# Side-chain swaps in an antibody Fv against prefoldin subunit alpha

Target, prefoldin subunit alpha from an unclassified Candidatus Altiarchaeales archaeon: MDVKKQEELQKIMYQAEVYKQQIDAINNQIMMVDGTIKSMESTIEALTSLKTTDAGCEIMLPLGSNAYARAKLSDNEKVVVGVGAGIMLEKTIPDAIKLFDKNIENLHSALAEMQKKSAEIEQRLIRLNDIGEQRVKEMQEQNKII

Starting Fv: VH: QVQLVQSGAEVKKPGSSVKVSCKASGGRLYSLPISWVRQAPGQGLEWMGWIFPYYGFKNYAQKFQGRVIITADESSNTAYMELNSLKSEDTAVYYCAKLLNYYVYSGSYGDDEEFDIWGQGTMVTVSS VL: DIVLTQTPLSLPVSLGDQASISCRSSQSYFFLVEFIYRHWYLQKPGQSPKLLIYKTSNRASGVPDRFSGSGSGTDFTLKISRVEAEDLGVYFCSQNVGSTPPTFGAGTKLELK

Co-folded model of the target and the binder:
């Protein structure tokens, strides 16, 4: 009987670890989406600045890893943006900003669904903890001659 | 540095409502988990509910469910807490605050765990 | 519901004394240990609460090193190695677990003898 209760507790502990790993995985996905949103917000900020910059002005072209090249802005009205599937389109700066705003809105909706799922798994983990606490109390009552 | 500035003190009659504002400066309120916590005179702290606009989360303590409405307005950078059907025991200082670890198992959001932010408090007195 | 029990409720001290404040949770969370976050706040007269210690033992920015936190199981403790006048006020413990509402202790008033 005590062996069966110990085995049941071990199964509860294993399932609790699975739920924790699922929550961690969702939280990592949330962090990645947050990074993407911040990158898109930075792009909107740059597009907004570019809209008020005269053609021919010197700009600093990012190369990655905090490296920049000096360049001259050839066009302050249109930009080239990726729209998925490796397709690049020329858009006016206002239309490009509108596209990024829509993409950010969709990503916020995805964040909301990820948080909802994480909260649901959290509730399963809390219920499992309550069961585990009950089993521990039952084992302690079997040893209640203190 | 983000600061939270609340509306001024209010005196209310039983049965009426109060709406306390909480304006953020130095940052976007939309990106903050804003809790409302009250403290009756000479008493401890009591959590009422929270809003996190970025994730679309909102939750109320069971004690206040049906009487409290928490909202946020991104354009004014302001959160609001409305408490309806006021009773004399609702007399308290009402704080808005960014607290730690209320909305997702923590650690997922990084450096926001290192500090809290509290408004200055709004005294609400409910008396005849 | 989870109850945090602070002891003592009043702690009279002389300046320079060591002070110790305890907080006990009414429930063990042994499957949720890494999701339990325990904090300490100081509220000086006429002021908002201010975070002192987060995650059991980490000092918040600007908090002197005479403040330390520790804990295990259901119990956690705030210690002040040498009480100064600026440390007087009411200390609150708190705990939150995942998306459950945070819980606060009733407070401990640190005051001069």
């Amino acid at each position: 009987m005590d062996v069966k209760k110990q085995e049941e507790l071990q199964k509860i502990m294993y399932q609790a670890e699975v739920y924790k790993q699922q929550i961690d995985a969702i939280n990592n996905q949330i962090m990645m989406v947050d990074g993407t949103i911040k990158s898109m917000e930075s792009t909107i900020e740059a597009l907004t600045s570019l809209k008020t910059t005269d053609a021919g002005c010197e700009i600093m072209l990012p190369l990655g890893s905090n490296a920049y090249a000096r360049a001259k802005l050839s066009d302050n009205e249109k930009v080239v943006v990726g729209v998925g599937a490796g397709i690049m389109l020329e858009k006016t700066i206002p239309d490009a900003i509108k596209l990024f705003d829509k993409n950010i809105e969709n990503l916020h909706s995805a964040l909301a669904e990820m948080q909802k799922k994480s909260a649901e798994i959290e509730q399963r983990l809390i219920r499992l903890n309550d069961i585990g606490e009950q089993r521990v109390k039952e084992m302690q009552e079997q040893n209640k001659i203190i | 540095q983000v600061q939270l500035v609340q509306s001024g003190a209010e005196v209310k009659k039983p049965g009426s409502s109060v709406k306390v504002s909480c304006k953020a400066s130095g940052g976007r309120l939309y990106s903050l988990p804003i809790s409302w916590v009250r403290q009756a005179p000479g008493q401890g702290l009591e959590w009422m509910g929270w809003i996190f606009p970025y994730y679309g989360f909102k939750n109320y303590a069971q004690k206040f469910q049906g009487r409290v409405i928490i909202t946020a307005d991104e354009s004014s950078n302001t959160a609001y807490m409305e408490l309806n059907s006021l009773k004399s025991e609702d007399t308290a200082v009402y704080y808005c605050a960014k607290l730690l670890n209320y909305y997702v198992y923590s650690g997922s959001y990084g450096d926001d765990e290192e500090f809290d932010i509290w408004g200055q408090g709004t005294m609400v007195t409910v008396s005849s | 519901d989870i109850v945090l029990t602070q002891t003592p409720l009043s702690l009279p001290v002389s300046l320079g004394d060591q002070a110790s404040i305890s907080c006990r949770s009414s429930q063990s969370y042994f499957f949720l240990v890494e999701f339990i976050y325990r904090h300490w706040y100081l509220q000086k007269p006429g002021q908002s609460p201010k975070l002192l210690i987060y995650k059991t033992s980490n000092r918040a920015s600007g908090v002197p090193d005479r403040f330390s936190g520790s804990g295990s199981g259901t119990d956690f403790t705030l210690k002040i190695s040498r009480v100064e006048a600026e440390d007087l006020g009411v200390y609150f413990c708190s705990q939150n677990v995942g998306s459950t509402p945070p819980t606060f202790g009733a407070g401990t008033k640190l005051e001069l003898k």

## The site

The Fv was modelled against a helical surface of the target. VH lay over D34, I37, H108, L111 and Q115, mainly through CDR-H2. VL used CDR-L1 to cover the hydrophobic I12, M13, L125, I126 and V136 and the polar K20, N129, D130 and E133, while CDR-L3 reached E122.

All structures and binding changes here were predicted by computation, and none was confirmed by measurement. Binder residues are marked VH or VL and numbered sequentially along each chain; unmarked residues are the target's. Each variant was built on, and compared with, the best design so far, called the incumbent.

## VL Y29->H / VL L32->V

Following VL Y29->H / VL L32->V, predicted binding was greatly reduced, and the starting design remained the incumbent. In CDR-L1, VL Y29 had only grazed N129 and E133, whereas VL L32 had packed against L125, I126 and N129. The variant could not be placed reliably on the target, so its contacts were unknown. Valine may have been too short for that patch, or histidine may have disturbed the loop.

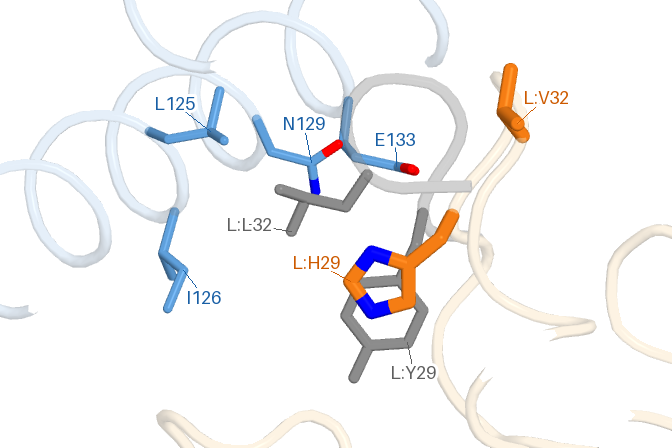
VL L32->V / VL Y29->H overlaid on the earlier design's pose, with old side chains in gray, new ones in orange and target L125, I126, N129 and E133 in blue. Dashes in these pictures mark polar contacts in a single prediction; the text follows the consensus of the predictions, so the two can differ.

## VH S31->R / VH F57->A

Given VH S31->R / VH F57->A, predicted binding rose, and this variant became the incumbent. VH S31 in CDR-H1 had made no steady contact, but the long, positively charged arginine formed a salt bridge with E41. In CDR-H2, alanine gave up most of the packing of VH F57 against Q115. VH Y30 also gained a hydrogen bond to H108. The new charge pair was a plausible source of the gain, although neither swap was tested alone.

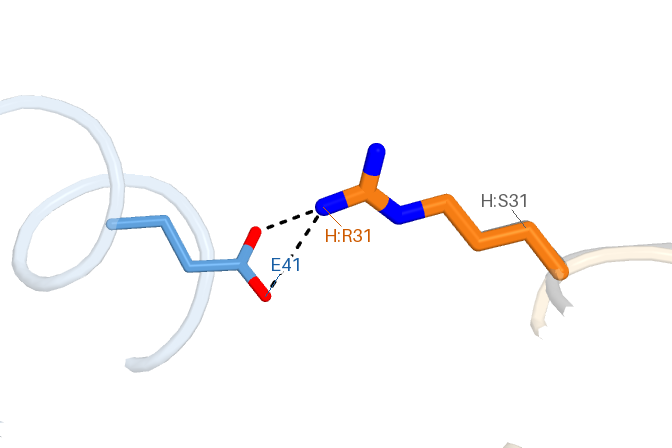
VH S31->R beside target E41.

## VL F31->Y / VL V97->P

VL F31->Y / VL V97->P was computed to weaken binding and was set aside. VL F31 had packed against I12, M13, N129 and G132, with backbone hydrogen bonds to K20 and N129. Tyrosine lay against M13 and A16 and kept only the bond to N129. Its neighbour VL F30 lost its packing on E133 and V136, though VH Y105 picked up I30.

The added hydroxyl may have fitted poorly in this partly hydrophobic spot and displaced the loop. Proline in CDR-L3 brushed E122 just as VL V97 had, but could have altered the backbone.

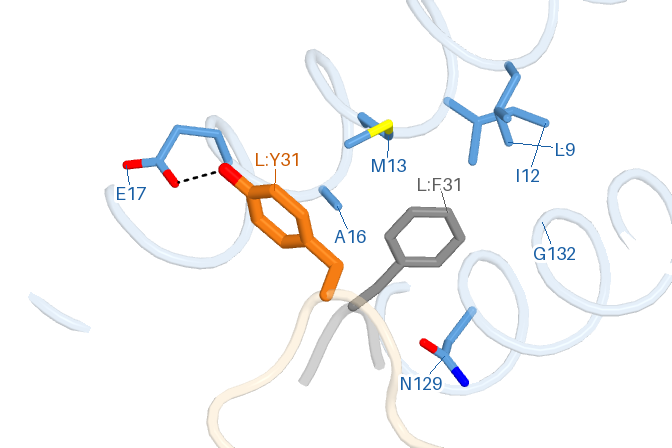
VL F31->Y among target I12, M13, A16, N129 and G132.

## VH Y55->G / VL F35->E

For VH Y55->G / VL F35->E, the prediction was much worse, and the incumbent stayed. VH Y55 had covered I30, L111 and Q115, while glycine merely skimmed A112. VL F35 had rested against K20 and L125, and glutamate found no steady partner despite the nearby lysine.

The pose shifted. VH R31 engaged D34 and K38, and VH F52 met Q115, but hydrogen bonds to H108 and E133 disappeared. Removing an aromatic ring from each chain probably cost more hydrophobic packing than the new contacts could replace.

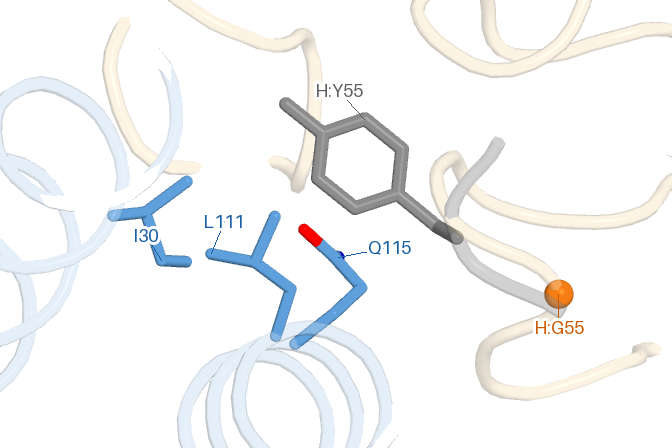
VH Y55->G with target I30, L111 and Q115.

## VH Y103->Q / VL F30->Y

After VH Y103->Q / VL F30->Y, modelled binding was essentially unaltered, so the incumbent was kept. In CDR-H3, glutamine retained little of the packing of VH Y103 against Q115. Tyrosine at VL 30 stayed on V136, lost packing on E133 and moved its backbone hydrogen bond from E133 to N129. Both positions seemed tolerant, unless the two effects cancelled.

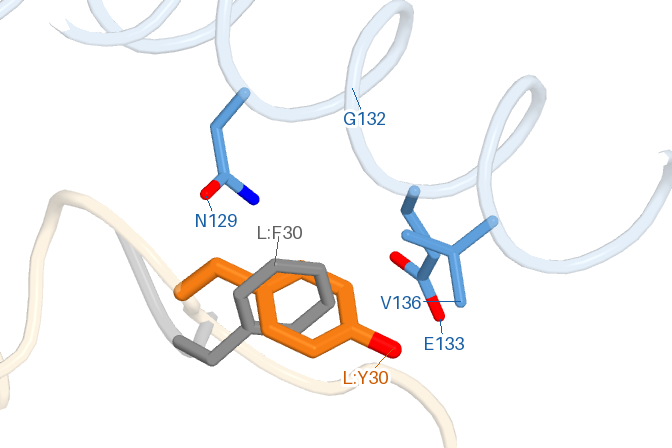
VL F30->Y near target N129, G132, E133 and V136.

## VH Y55->T / VL E34->L

With VH Y55->T / VL E34->L, predicted binding dropped, and neither swap was kept. Threonine still packed against L111 and Q115 and added a hydrogen bond to Q115, but it lacked tyrosine's contact with I30. VL E34 had both lain against K20 and formed a salt bridge with it, whereas leucine made no lasting contact.

VH R31 gained contacts with D34 and K38, and VH Y105 with I30. These apparently did not make up for the smaller side chain, the lost charge pair, or both.

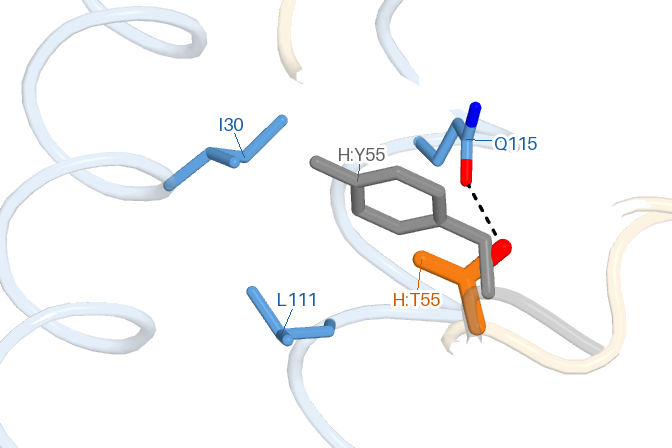
VH Y55->T with target I30, L111 and Q115.

## VH R31->H / VL T100->A

Weaker binding was computed for VH R31->H / VL T100->A, leaving the incumbent in place. Histidine, shorter than arginine and mostly uncharged at neutral pH, replaced the salt bridge to E41 with a glancing contact. VL T100 in CDR-L3 had lightly touched E122, Q123 and I126, and alanine brushed only E122. The salt bridge was the more substantial loss and so the likelier cause.

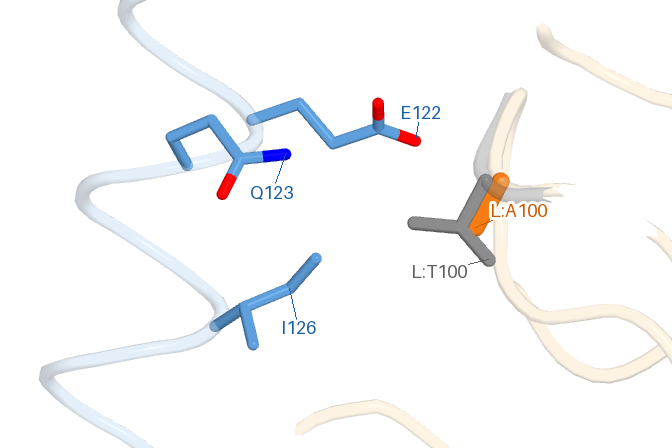
VL T100->A beside target E122, Q123 and I126.

## VL F31->L / VL L32->I

For VL F31->L / VL L32->I, the prediction was better, and both swaps entered the incumbent. Leucine at VL 31 gave up I12 and G132 but still packed against M13 and N129. Unlike the earlier tyrosine, it preserved both backbone hydrogen bonds, to K20 and N129. Isoleucine at VL 32 kept leucine's partners, L125, I126 and N129.

Elsewhere, VL F30 gained packing on G132, VL V97 on I126 and VH Y54 on I37. The reshaped hydrophobic pair may have let the loop settle more closely, which would suggest that fit mattered more than bulk.

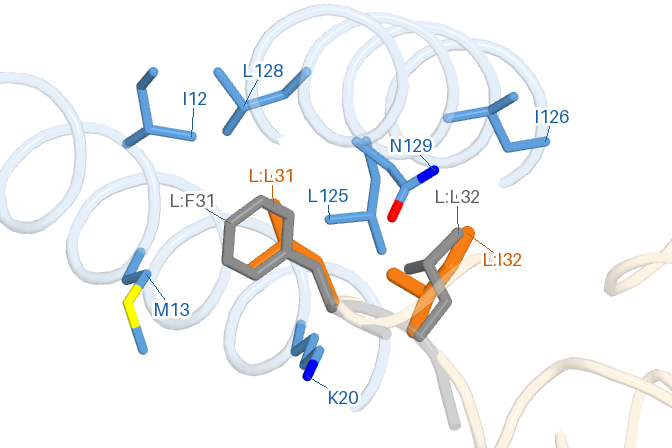
VL F31->L / VL L32->I against target I12, M13, K20, L125, I126 and N129.

## VH V104->G / VH S106->Y

Following VH V104->G / VH S106->Y, predicted binding was reduced, and the variant was dropped. At VH 104 in CDR-H3, neither valine nor glycine held any steady contact. VH S106 had grazed I30, while tyrosine packed against Q115 and hydrogen-bonded to it. The contacts therefore did not explain the decline. Glycine may have loosened the loop, or the new ring may have strained it.

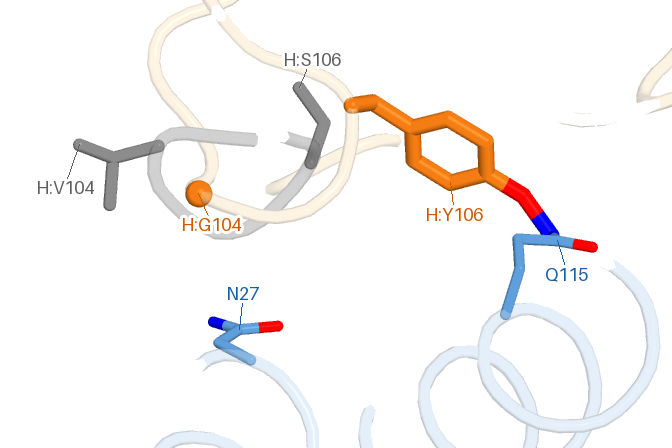
VH S106->Y / VH V104->G with target N27 and Q115.

## VH Y54->E / VL S99->P

Given VH Y54->E / VL S99->P, modelled binding fell sharply, and the incumbent stood. VH Y54 had packed against D34, I37, H108 and L111, with hydrogen bonds to D34 and, through the backbone, H108. VL S99 had bonded to E122 through both side chain and backbone.

No dependable pose emerged, but either swap could have been responsible. Glutamate would bring a negative charge close to D34, and proline has neither a hydroxyl nor a backbone NH to offer E122.

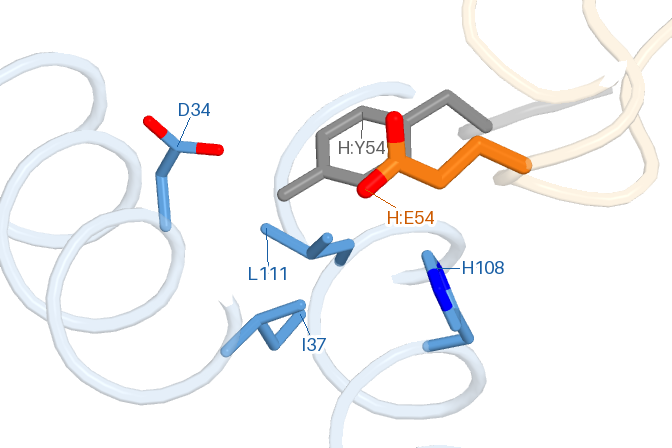
VH Y54->E overlaid on the earlier design's pose, with target D34, I37, H108 and L111.

## VL Y29->H / VL I32->N

Far weaker binding was computed for VL Y29->H / VL I32->N, and both swaps were discarded. In the incumbent, VL Y29 made a backbone hydrogen bond to E133, and VL I32 lay against L125, I126 and N129. The variant's position on the target was too uncertain to read contacts from.

Polar asparagine would be a poor match for L125 and I126. However, both variants that changed VL 32 to a smaller residue also carried VL Y29->H, so the histidine could equally have explained both results.

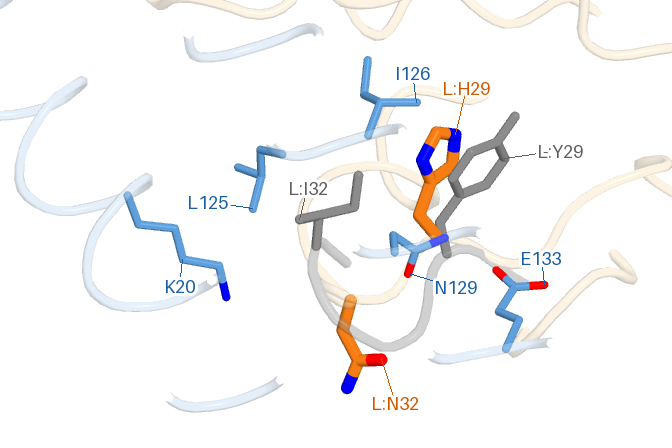
VL I32->N / VL Y29->H overlaid on the earlier design's pose, with target K20, L125, I126, N129 and E133.

## VH Y30->F / VH Y54->M

For VH Y30->F / VH Y54->M, the prediction was better, making this variant the incumbent. Phenylalanine packed against H108 as VH Y30 had. Methionine kept only the packing on D34, giving up the other contacts and both hydrogen bonds of VH Y54. VH R31 also lost its salt bridge to E41.

Meanwhile, VH Y105 gained packing on I30 and M31 and a hydrogen bond to D34. The flexible, uncharged methionine may have made room for CDR-H3 to take over at D34. On that reading, a residue with many contacts was replaceable because another loop compensated.

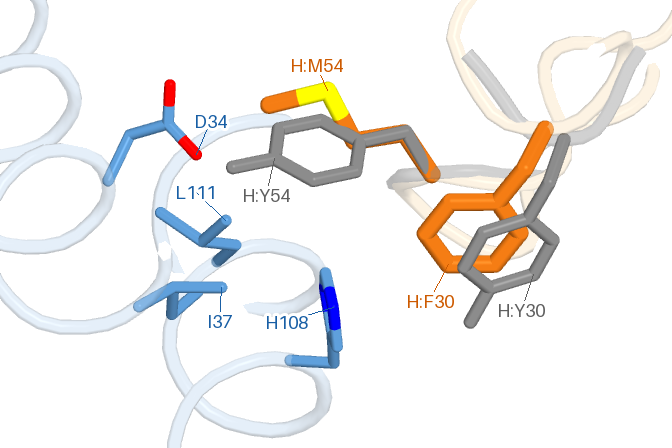
VH Y54->M / VH Y30->F near target D34, I37, H108 and L111.

## VL Q27->N / VL F30->Y

After VL Q27->N / VL F30->Y, predicted binding was about the same, and the incumbent was retained. Asparagine kept the hydrogen bond of VL Q27 to D130 and added one to N129, but stopped packing on E133. Tyrosine at VL 30 remained on E133 and V136, traded packing on G132 for a bond to its backbone, and moved its own backbone bond from N129 to E133. VL S28 also gained a backbone bond to E133. The extra hydrogen bonds brought no clear benefit, perhaps because they only replaced bonds to water.

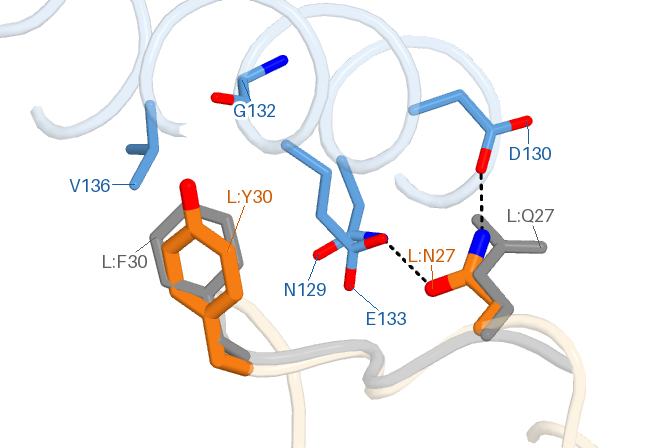
VL F30->Y / VL Q27->N with target N129, D130, G132, E133 and V136.

## VH Y55->A / VL S28->A

With VH Y55->A / VL S28->A, predicted binding dropped steeply, and neither swap was carried forward. Alanine at VH 55 packed against Q115 and made a backbone hydrogen bond to it, but lost I30 and L111. Alanine at VL 28 lacked the hydroxyl that had bonded to E133. A restored salt bridge from VH R31 to E41 and a backbone bond from VL F30 to E133 did not offset the losses.

Every variant that shrank VH Y55 fared worse, most severely those that also lost L111. This pointed to a need for a large side chain, although a second swap was present each time.

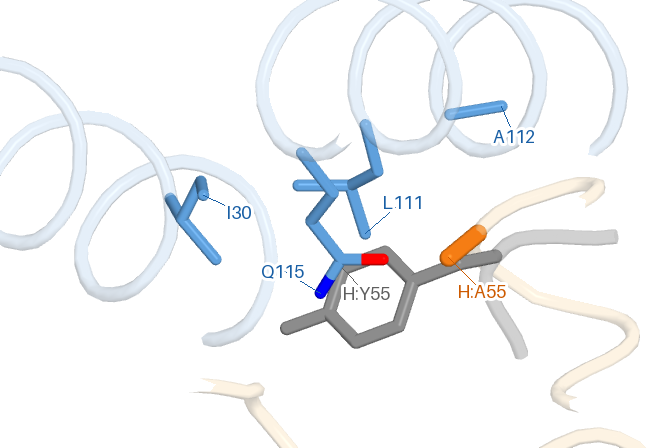
VH Y55->A with target I30, L111, A112 and Q115.

## The resulting design

The best design carried VH Y30->F / VH S31->R / VH Y54->M / VH F57->A / VL F31->L / VL L32->I. It was predicted to bind far better than the starting Fv, with a confidently modelled interface.

Final sequence: VH: QVQLVQSGAEVKKPGSSVKVSCKASGGRLFRLPISWVRQAPGQGLEWMGWIFPMYGAKNYAQKFQGRVIITADESSNTAYMELNSLKSEDTAVYYCAKLLNYYVYSGSYGDDEEFDIWGQGTMVTVSS VL: DIVLTQTPLSLPVSLGDQASISCRSSQSYFLIVEFIYRHWYLQKPGQSPKLLIYKTSNRASGVPDRFSGSGSGTDFTLKISRVEAEDLGVYFCSQNVGSTPPTFGAGTKLELK

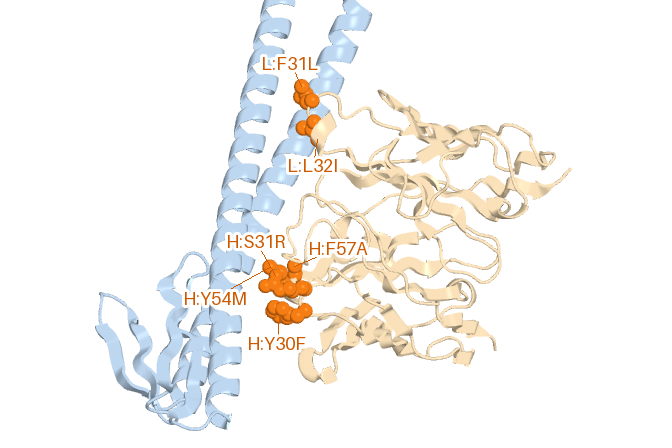
The whole final complex, with the target in pale blue, the binder in pale orange and the side chains that differ from the start as orange spheres.

## What this target wants from a binder

The predictions favored hydrophobic packing from both chains, though paired swaps left each position's share uncertain. On VH, that meant a large aromatic at VH 55 over I30, L111 and Q115, with VH F30 on H108. It also meant an uncharged residue such as methionine at VH 54, with VH Y105 covering I30, M31 and D34. On VL, they favored leucine at VL 31, isoleucine at VL 32 against L125 and I126, and VL F35 against K20, I23 and L125. Either phenylalanine or tyrosine served at VL 30 beside V136.

Around that packing, they favored complementary charges and hydrogen bonds. In the final model, VH R31 paired with D34 despite the nearby K38, VH R28 with E41, and VL E34 with K20. VL Q27, VL S28 and VL S99 bonded to D130, E133 and E122, respectively.

The predictions argued against shrinking VH Y55, breaking the charge pairs, placing an acid beside D34, or putting polar side chains on the hydrophobic patches. Histidine at VL 29, proline in CDR-L3 and glycine at VH 104 appeared only in variants predicted to bind more weakly. Added hydrogen bonds were not by themselves a dependable sign of improvement.